Researcher: The target is the HTH-type transcriptional regulator PksA from Streptomyces.

Target sequence: MPKQVDHESRRRQIAEAVCQLADESGLEGVTLRDVAARAQVSMGAVQRCFGTKEEMLVFALGHIGERVTARVSARLAASPAQSARTALGHAATEVSLLQEEHRAEARVWLAFVAQAAVSPPLAGILRTNYAGLQTVFAQLIAEASDTADPDRAARTLLALADGLTTHVLIGHLSPADALDVLDGQLNRLWDARTS

Starting binder: MSKEERALEIIEEIAAGRPEEYDDEDRKEVEEILEELLKEYAERAKTEKDREERRGALIRAYAVLPLLEILSPQAKERGEKLLEEILGN

Predicted structure:
């Protein structure tokens, strides 16, 4: 139904405005009015989509997760790479948010993680996002390597990617050094059966 | 730009919050193109003799499923069934 598609489209448009404002002003500065102005929709349109700021933030966080998943999956589906190792490397790099074009997205992600530590609804969304990413990476790892425990390897990579992103954002590591750490962990997956 | 590259672009635009540019007919066309990609990769995985090329084809076939889910859960379910039929699962 076109109207149902229009409502979902509006929620996603509003979520993008939330992300832009969060990058500029942090989560405390995000209001329904500011989001309406940024998204160029009426306050009524925002209120029809979300009754509270928390509901809006929960949806925006889900939107970020969906966007990252789509980006990773499209990169994999379109890749001319013929090896499983190359495909996994690309996916891990895209999830890590270490590339310059993803730096604003990484800052917004970190703000949401911090808020989720004290917000059960946001924590729930993050758990769902991580479970989905873990499933994708475990499947890729199982196809790309002979590891006995793809789920554990996926959890390790995701935790490492999050830590590397945090360290780059605060200036502890350069992006190049962070990518070297990530590559080193990926190489251990390929070498597991020889050690 | 190939129709496959364009379909992947459209999926990313839908996920990035610009779905209003694409109606039901556009989405159905994208779904059909993604299903064709999935079939191509799955069939290659089934017949490819080189281990690394088989793994690459499988990864790409499975990568289409989250893209179909952007369109709908039902589109993903159809893709899963198609993969099972081709791969013999």
């Amino acid at each position: 139904m076109p109207k149902q598609v229009d409502h979902e489209s509006r929620r996603r448009q509003i979520a993008e405005a939330v992300c832009q404002l969060a990058d500029e002003s942090g989560l405390e500065g995000v209001t329904l009015r500011d989001v309406a102005a940024r998204a160029q929709v009426s306050m009524g349109a925002v209120q029809r989509c979300f009754g509270t700021k928390e509901e809006m933030l929960v949806f925006a966080l889900g939107h970020i997760g969906e966007r990252v998943t789509a980006r990773v999956s499209a990169r994999l589906a379109a890749s001319p790479a013929q090896s499983a190792r190359t495909a996994l490397g690309h996916a891990a790099t895209e999830v890590s948010l270490l590339q310059e074009e993803h730096r604003a997205e990484a800052r917004v992600w970190l703000a949401f993680v911090a808020q989720a530590a004290v917000s059960p609804p946001l924590a729930g969304i993050l758990r769902t996002n991580y479970a989905g990413l873990q499933t994708v990476f475990a499947q890729l790892i199982a196809e790309a390597s002979d590891t006995a425990d793809p789920d554990r390897a996926a959890r390790t990579l995701l935790a490492l990617a999050d830590g590397l992103t945090t360290h780059v954002l605060i200036g502890h590591l350069s992006p190049a050094d962070a990518l070297d750490v990530l590559d080193g962990q990926l190489n251990r997956l390929w070498d597991a059966r020889t050690s | 730009m190939s129709k496959e590259e364009r379909a992947l672009e459209i999926i990313e635009e839908i996920a990035a919050g610009r779905p209003e540019e694409y109606d039901d007919e556009d989405r159905k066309e994208v779904e059909e193109i993604l299903e064709e990609l999935l079939k191509e990769y799955a069939e290659r995985a089934k017949t490819e003799k080189d281990r690394e090329e088989r793994r690459g084809a499988l990864i790409r076939a499975y990568a289409v499923l989250p893209l179909l889910e952007i369109l709908s859960p039902q589109a993903k379910e159809r893709g899963e069934k198609l993969l099972e039929e081709i791969l013999g699962n």

Modeller: The structures here are computed, and every effect on binding is a prediction drawn from them, not a measurement.

Researcher: What does R55A+L58K do in the binder's third helix?

Modeller: Predicted affinity rises. Binder Leu58 only rested against target Glu143, whereas Lys58 forms a salt bridge with it. Ala55 gives up arginine's hydrogen bond to that glutamate's backbone but stays in contact. The charge pairing plausibly helps, though neither mutation is tested alone. Both carry forward into the running best.

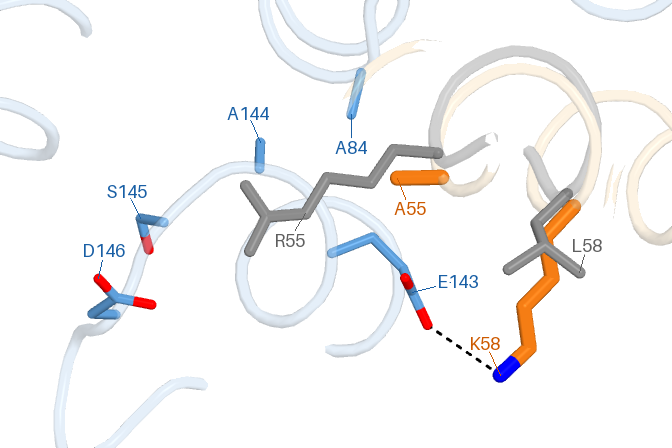
R55A+L58K near target Glu143 and Ala144, with old side chains gray, new ones orange and target residues blue. The close-ups each come from a single predicted structure, whose polar contacts are dashed; some don't hold up in repeat predictions, and the text doesn't count them.

Researcher: And E52Y+K58I+R60K+P66G, along the same helix?

Modeller: Predicted affinity falls sharply, and the binder has no reliable placement. The mutations remove the lysine paired with target Glu143, the arginine bonded to target Ser79 and Gln82, and the proline against target Ser73. Any of these losses could matter. The set is dropped.

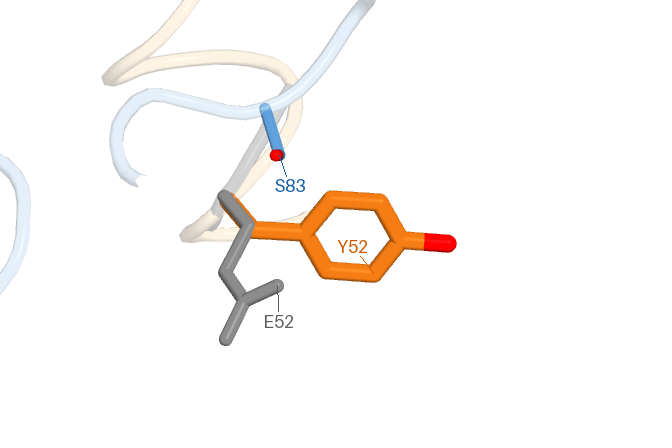
E52Y near target Ser83, with the variant overlaid on the earlier design's pose.

Researcher: What about E20Q+R44K, in a loop and the second helix?

Modeller: Predicted affinity is essentially unchanged. Binder Glu20 only grazed target Ser9, and Gln20 has no lasting contact. Neither arginine nor lysine at position 44 steadily engages the target. The running best stands.

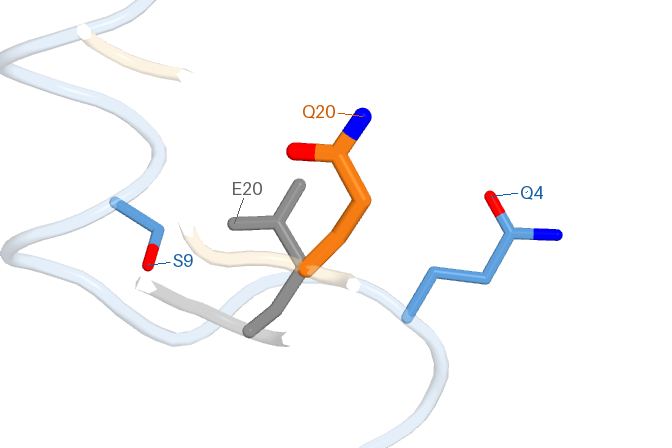
E20Q with target Gln4 and Ser9.

Researcher: How does A15Q+P19A fare, in the first helix and the following loop?

Modeller: It is predicted to stabilize the complex. Binder Ala15 hardly reached the target, but the longer, polar Gln15 hydrogen-bonds to target His63, Glu66 and Arg67. An amide can both donate and accept, which may suit this mixed-charge patch. Binder position 19 stays peripheral, while the Gly17 backbone gains bonds to target Ser9 and Gln13. Both mutations are kept.

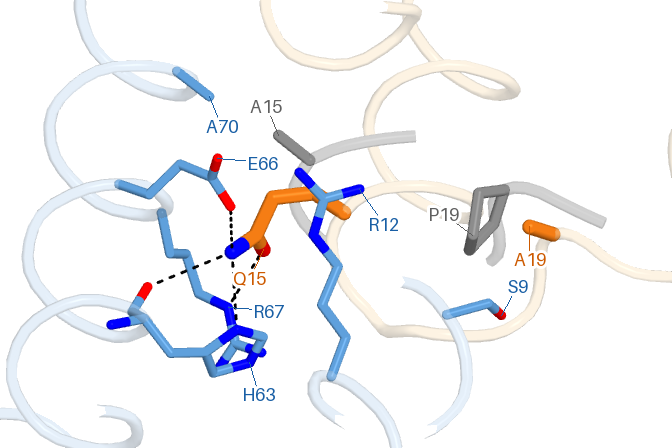
A15Q+P19A with target Ser9, His63, Glu66 and Arg67.

Researcher: What happens with I59L+I70N in the third helix?

Modeller: The pair is expected to reduce affinity greatly. Binder Leu59 still meets target Leu140 but trades Ala84 for Ala87. Binder Ile70 lay against target Glu66, whereas polar Asn70 only skims target Arg12 and Ala70. Binder Gln15 also loses its bonds to His63 and Glu66, so the disturbance may spread. Neither mutation is retained.

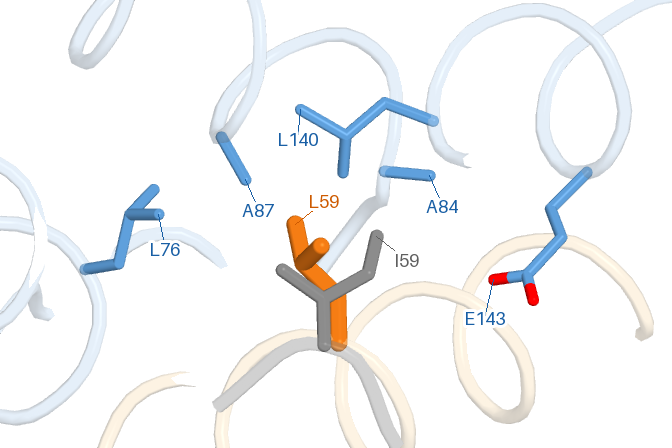
I59L among target Ala84, Ala87 and Leu140.

Researcher: And a round with L8E+Q15D+R60E+L67W?

Modeller: Predicted affinity decreases steeply, with no dependable bound arrangement. Binder Leu8 and Leu67 both touched target Ala74, a small nonpolar residue that may suit neither a charge nor a bulky ring. Acids also replace the hydrogen-bond donors at binder positions 15 and 60. The causes cannot be separated, and the set is discarded.

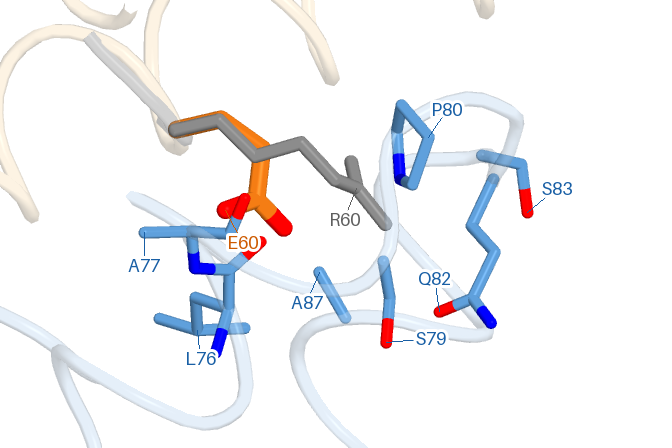
R60E overlaid on the earlier design's pose, near target Leu76, Ser79 and Gln82.

Researcher: What does Q15E+I59Y give?

Modeller: It is predicted to destabilize the complex severely. Binder Glu15 bonds to target His63 and forms a salt bridge with Arg67, but sits near the target's negative Glu66. Tyr59 reaches target Leu76 and Val136, keeping Leu140 but leaving Ala84. Repulsion or crowding may outweigh the new contacts, and the running best holds.

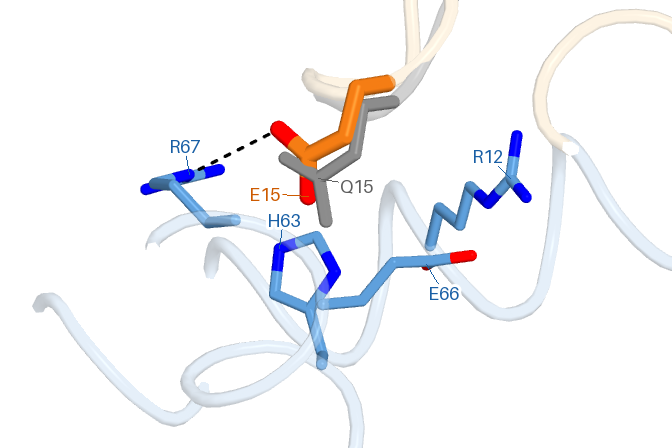
Q15E beside target His63, Glu66 and Arg67.

Researcher: How about I14V+Q15L+E20D+K58R?

Modeller: Predicted affinity falls. Binder Arg58 preserves the bridge to target Glu143, Val14 gains a backbone bond to target Arg12, and Asp20 makes no stable contact. Leu15 covers glutamine's patch without its hydrogen bonds, and binder Gly17 loses its bond to target Ser9. These losses may contribute together. Nothing carries forward.

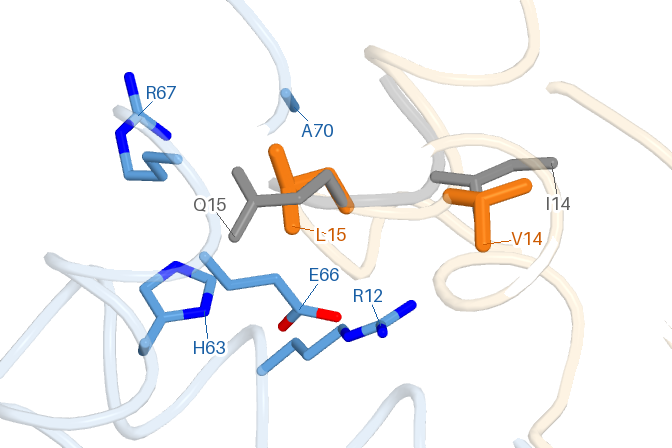
I14V+Q15L with target Arg12, His63, Glu66 and Arg67.

Researcher: What comes of G17N+Y41T+K58Y+L67T?

Modeller: Predicted affinity decreases greatly, and no trustworthy docking emerges. Tyr58 cannot form the salt bridge to target Glu143. The threonines may be too short to replace binder Tyr41 against target Ala77, or binder Leu67 against target Ala70, Ser73 and Ala74. Losing glycine could also reshape the binder's loop. All are set aside.

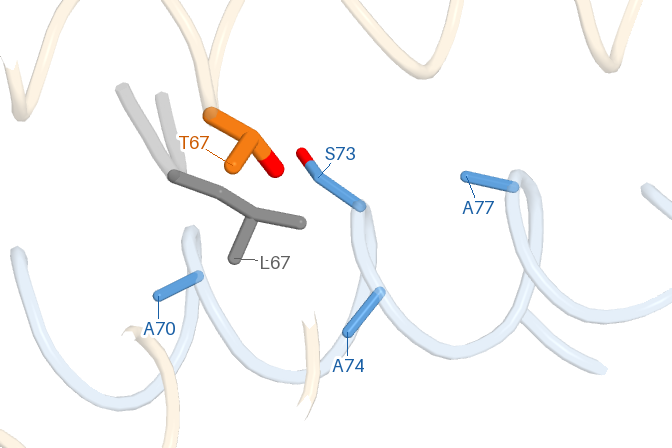
L67T facing target Ala70, Ser73 and Ala74.

Researcher: And L8T+R51I+G56A+I70T?

Modeller: This is expected to reduce affinity substantially, leaving the binder's position uncertain. Binder Leu8 leaned on target Ala74, and Ile70 on target Glu66; threonine offers less nonpolar surface at both sites. Binder Arg51 and Gly56 made only glancing contacts, but their replacements cannot be ruled out as causes. The running best stays.

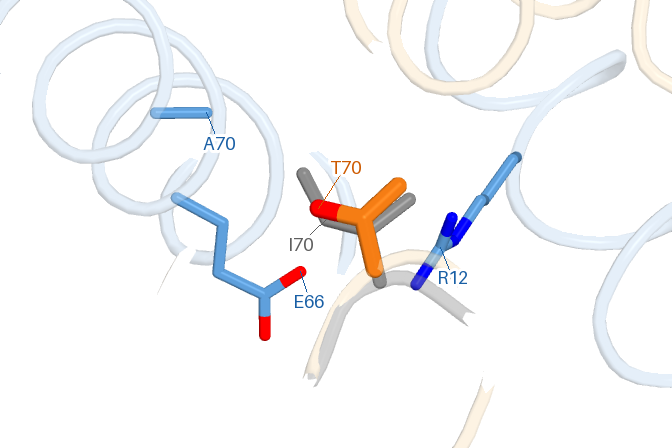
I70T near target Arg12, Glu66 and Ala70.

Researcher: What is the effect of E20L+A63I?

Modeller: Predicted affinity falls a long way, with no convincing bound structure. Binder Glu20 was peripheral, but Ala63 nestled against target Ser73 and Leu76. A branched isoleucine may hold the helices apart there, although this pair does not isolate it. Both are dropped.

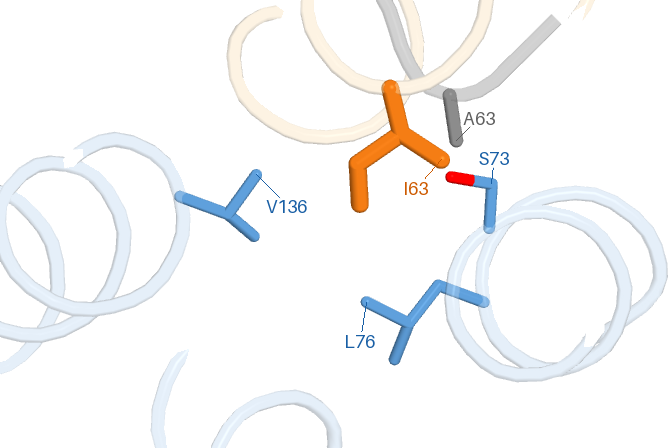
A63I with target Ser73, Leu76 and Val136.

Researcher: How does I33T+E53Y+I59A+P66F compare?

Modeller: Predicted affinity increases. Binder Glu53 had no regular partner, whereas Tyr53 lies against target Gln82 and Ser83. Pro66 touched target Thr69 and Ser73; Phe66 spreads over target Glu66, Thr69 and Ala70. Binder Ala59 keeps only faint contact with target Leu140, and position 33 stays off the interface. Binder Arg51 gains bonds to the target backbone at Ala142 and Ser145, while Gln15 loses its bond to target Arg67. Broad aromatic contacts may outweigh the losses, but no single mutation can take credit. All enter the running best.

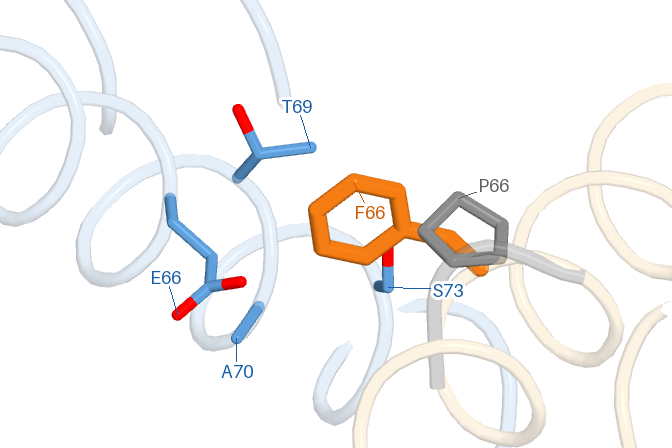
P66F beside target Glu66, Thr69, Ala70 and Ser73.

Researcher: What about A16Y+G56L, in the first and third helices?

Modeller: The pair is predicted to destabilize the complex markedly. Both small residues only brushed the target. Now Tyr16 presses on target Glu16 and Arg67, and Leu56 on target Ser83. However, binder Gln15 loses its bonds to target His63, and Arg51 leaves target Ala144, suggesting that the bulk shifts the binder. Neither is kept.

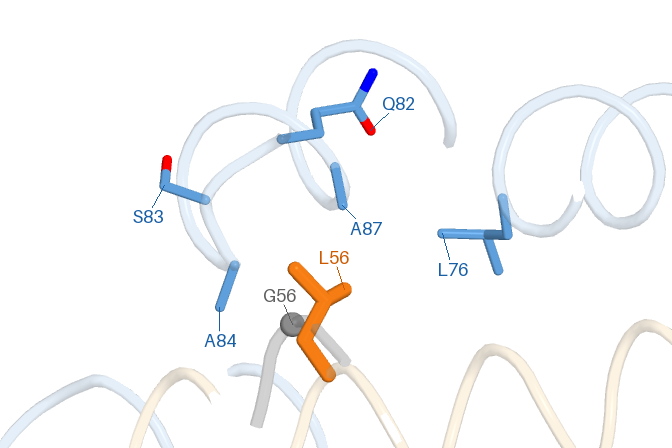
G56L near target Gln82, Ser83 and Ala84.

Researcher: And Q15M+R60Q?

Modeller: Predicted affinity stays about level. Binder Met15 gives up glutamine's hydrogen bonds but lies along target Glu66, Arg67 and Ala70. Arg60 bonded to the target backbone at Ala81 and Ser83; Gln60 does so at Leu76, Ser79 and Pro80. Hydrogen bonding from position 15 may therefore be dispensable, unless the mutations offset each other. The running best is unchanged.

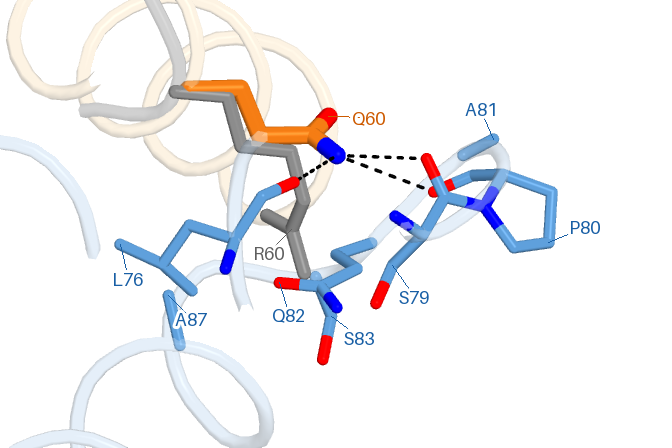
R60Q with target Leu76, Ser79, Pro80 and Gln82.

Researcher: What does a round with F66I+L67K show?

Modeller: Predicted affinity decreases sharply, and the binder cannot be placed with confidence. Ile66 lacks the ring that covered target Thr69 and its neighbours, while Lys67 puts a charge where leucine met target Ser73 and Ala74. Poorer nonpolar packing is a plausible cause. Both are discarded.

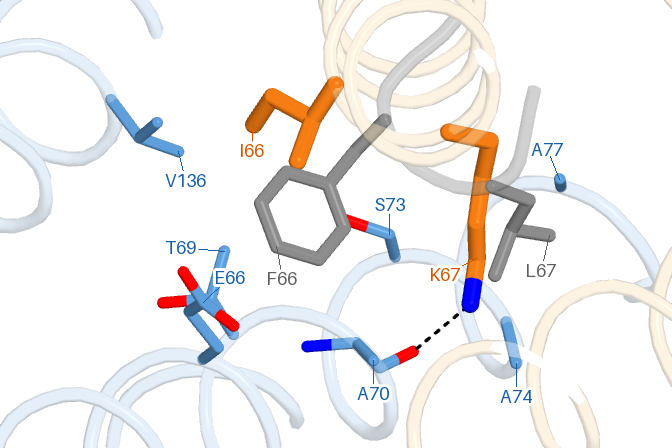
F66I+L67K facing target Thr69, Ala70, Ser73 and Ala74.

Researcher: Which design is best overall?

Modeller: The one carrying A15Q+P19A+I33T+E53Y+R55A+L58K+I59A+P66F. Its predicted affinity is far above the starting binder's, and its interface is modelled with confidence.

Final binder: MSKEERALEIIEEIQAGRAEEYDDEDRKEVEETLEELLKEYAERAKTEKDREYRAGAKARAYAVLFLLEILSPQAKERGEKLLEEILGN

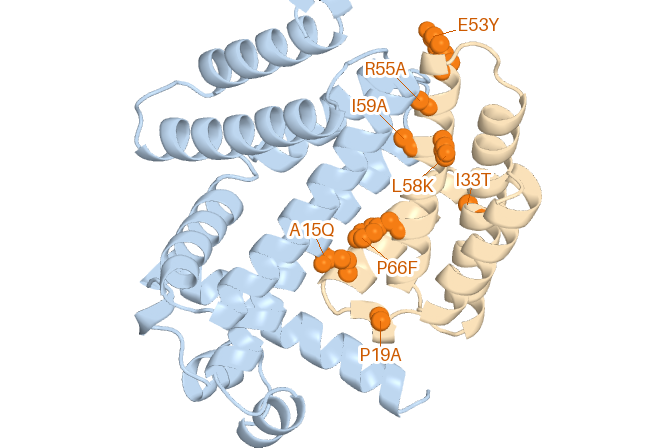
The whole final complex, with the target pale blue, the binder pale orange and side chains that differ from the start as orange spheres.

Researcher: What does this target want from a binder?

Modeller: The mutations came in groups, so individual preferences are inferences. Along the target helix from Glu66 to Ala77, the predictions favor a largely nonpolar binder face: Leu8, Tyr41, Phe66, Leu67 and Ile70, with a small Ala63. Near target His63, they favor neutral, flexible Gln15, with methionine apparently tolerated. The binder's Gly17 backbone holds target Ser9 and Gln13.

The target loop around Gln82 appears to suit aromatic Tyr53 and a hydrogen-bond donor at binder position 60, either arginine or glutamine. Complementary charges complete the modelled interface, pairing binder Lys58, Arg51 and Glu52 with target Glu143, Asp146 and Arg85, respectively.

The predictions disfavor combinations that put acids at binder positions 15 or 60, add bulk at 16, 56, 59 or 63, remove the positive charge at 58, or place polar side chains at 8, 67 or 70.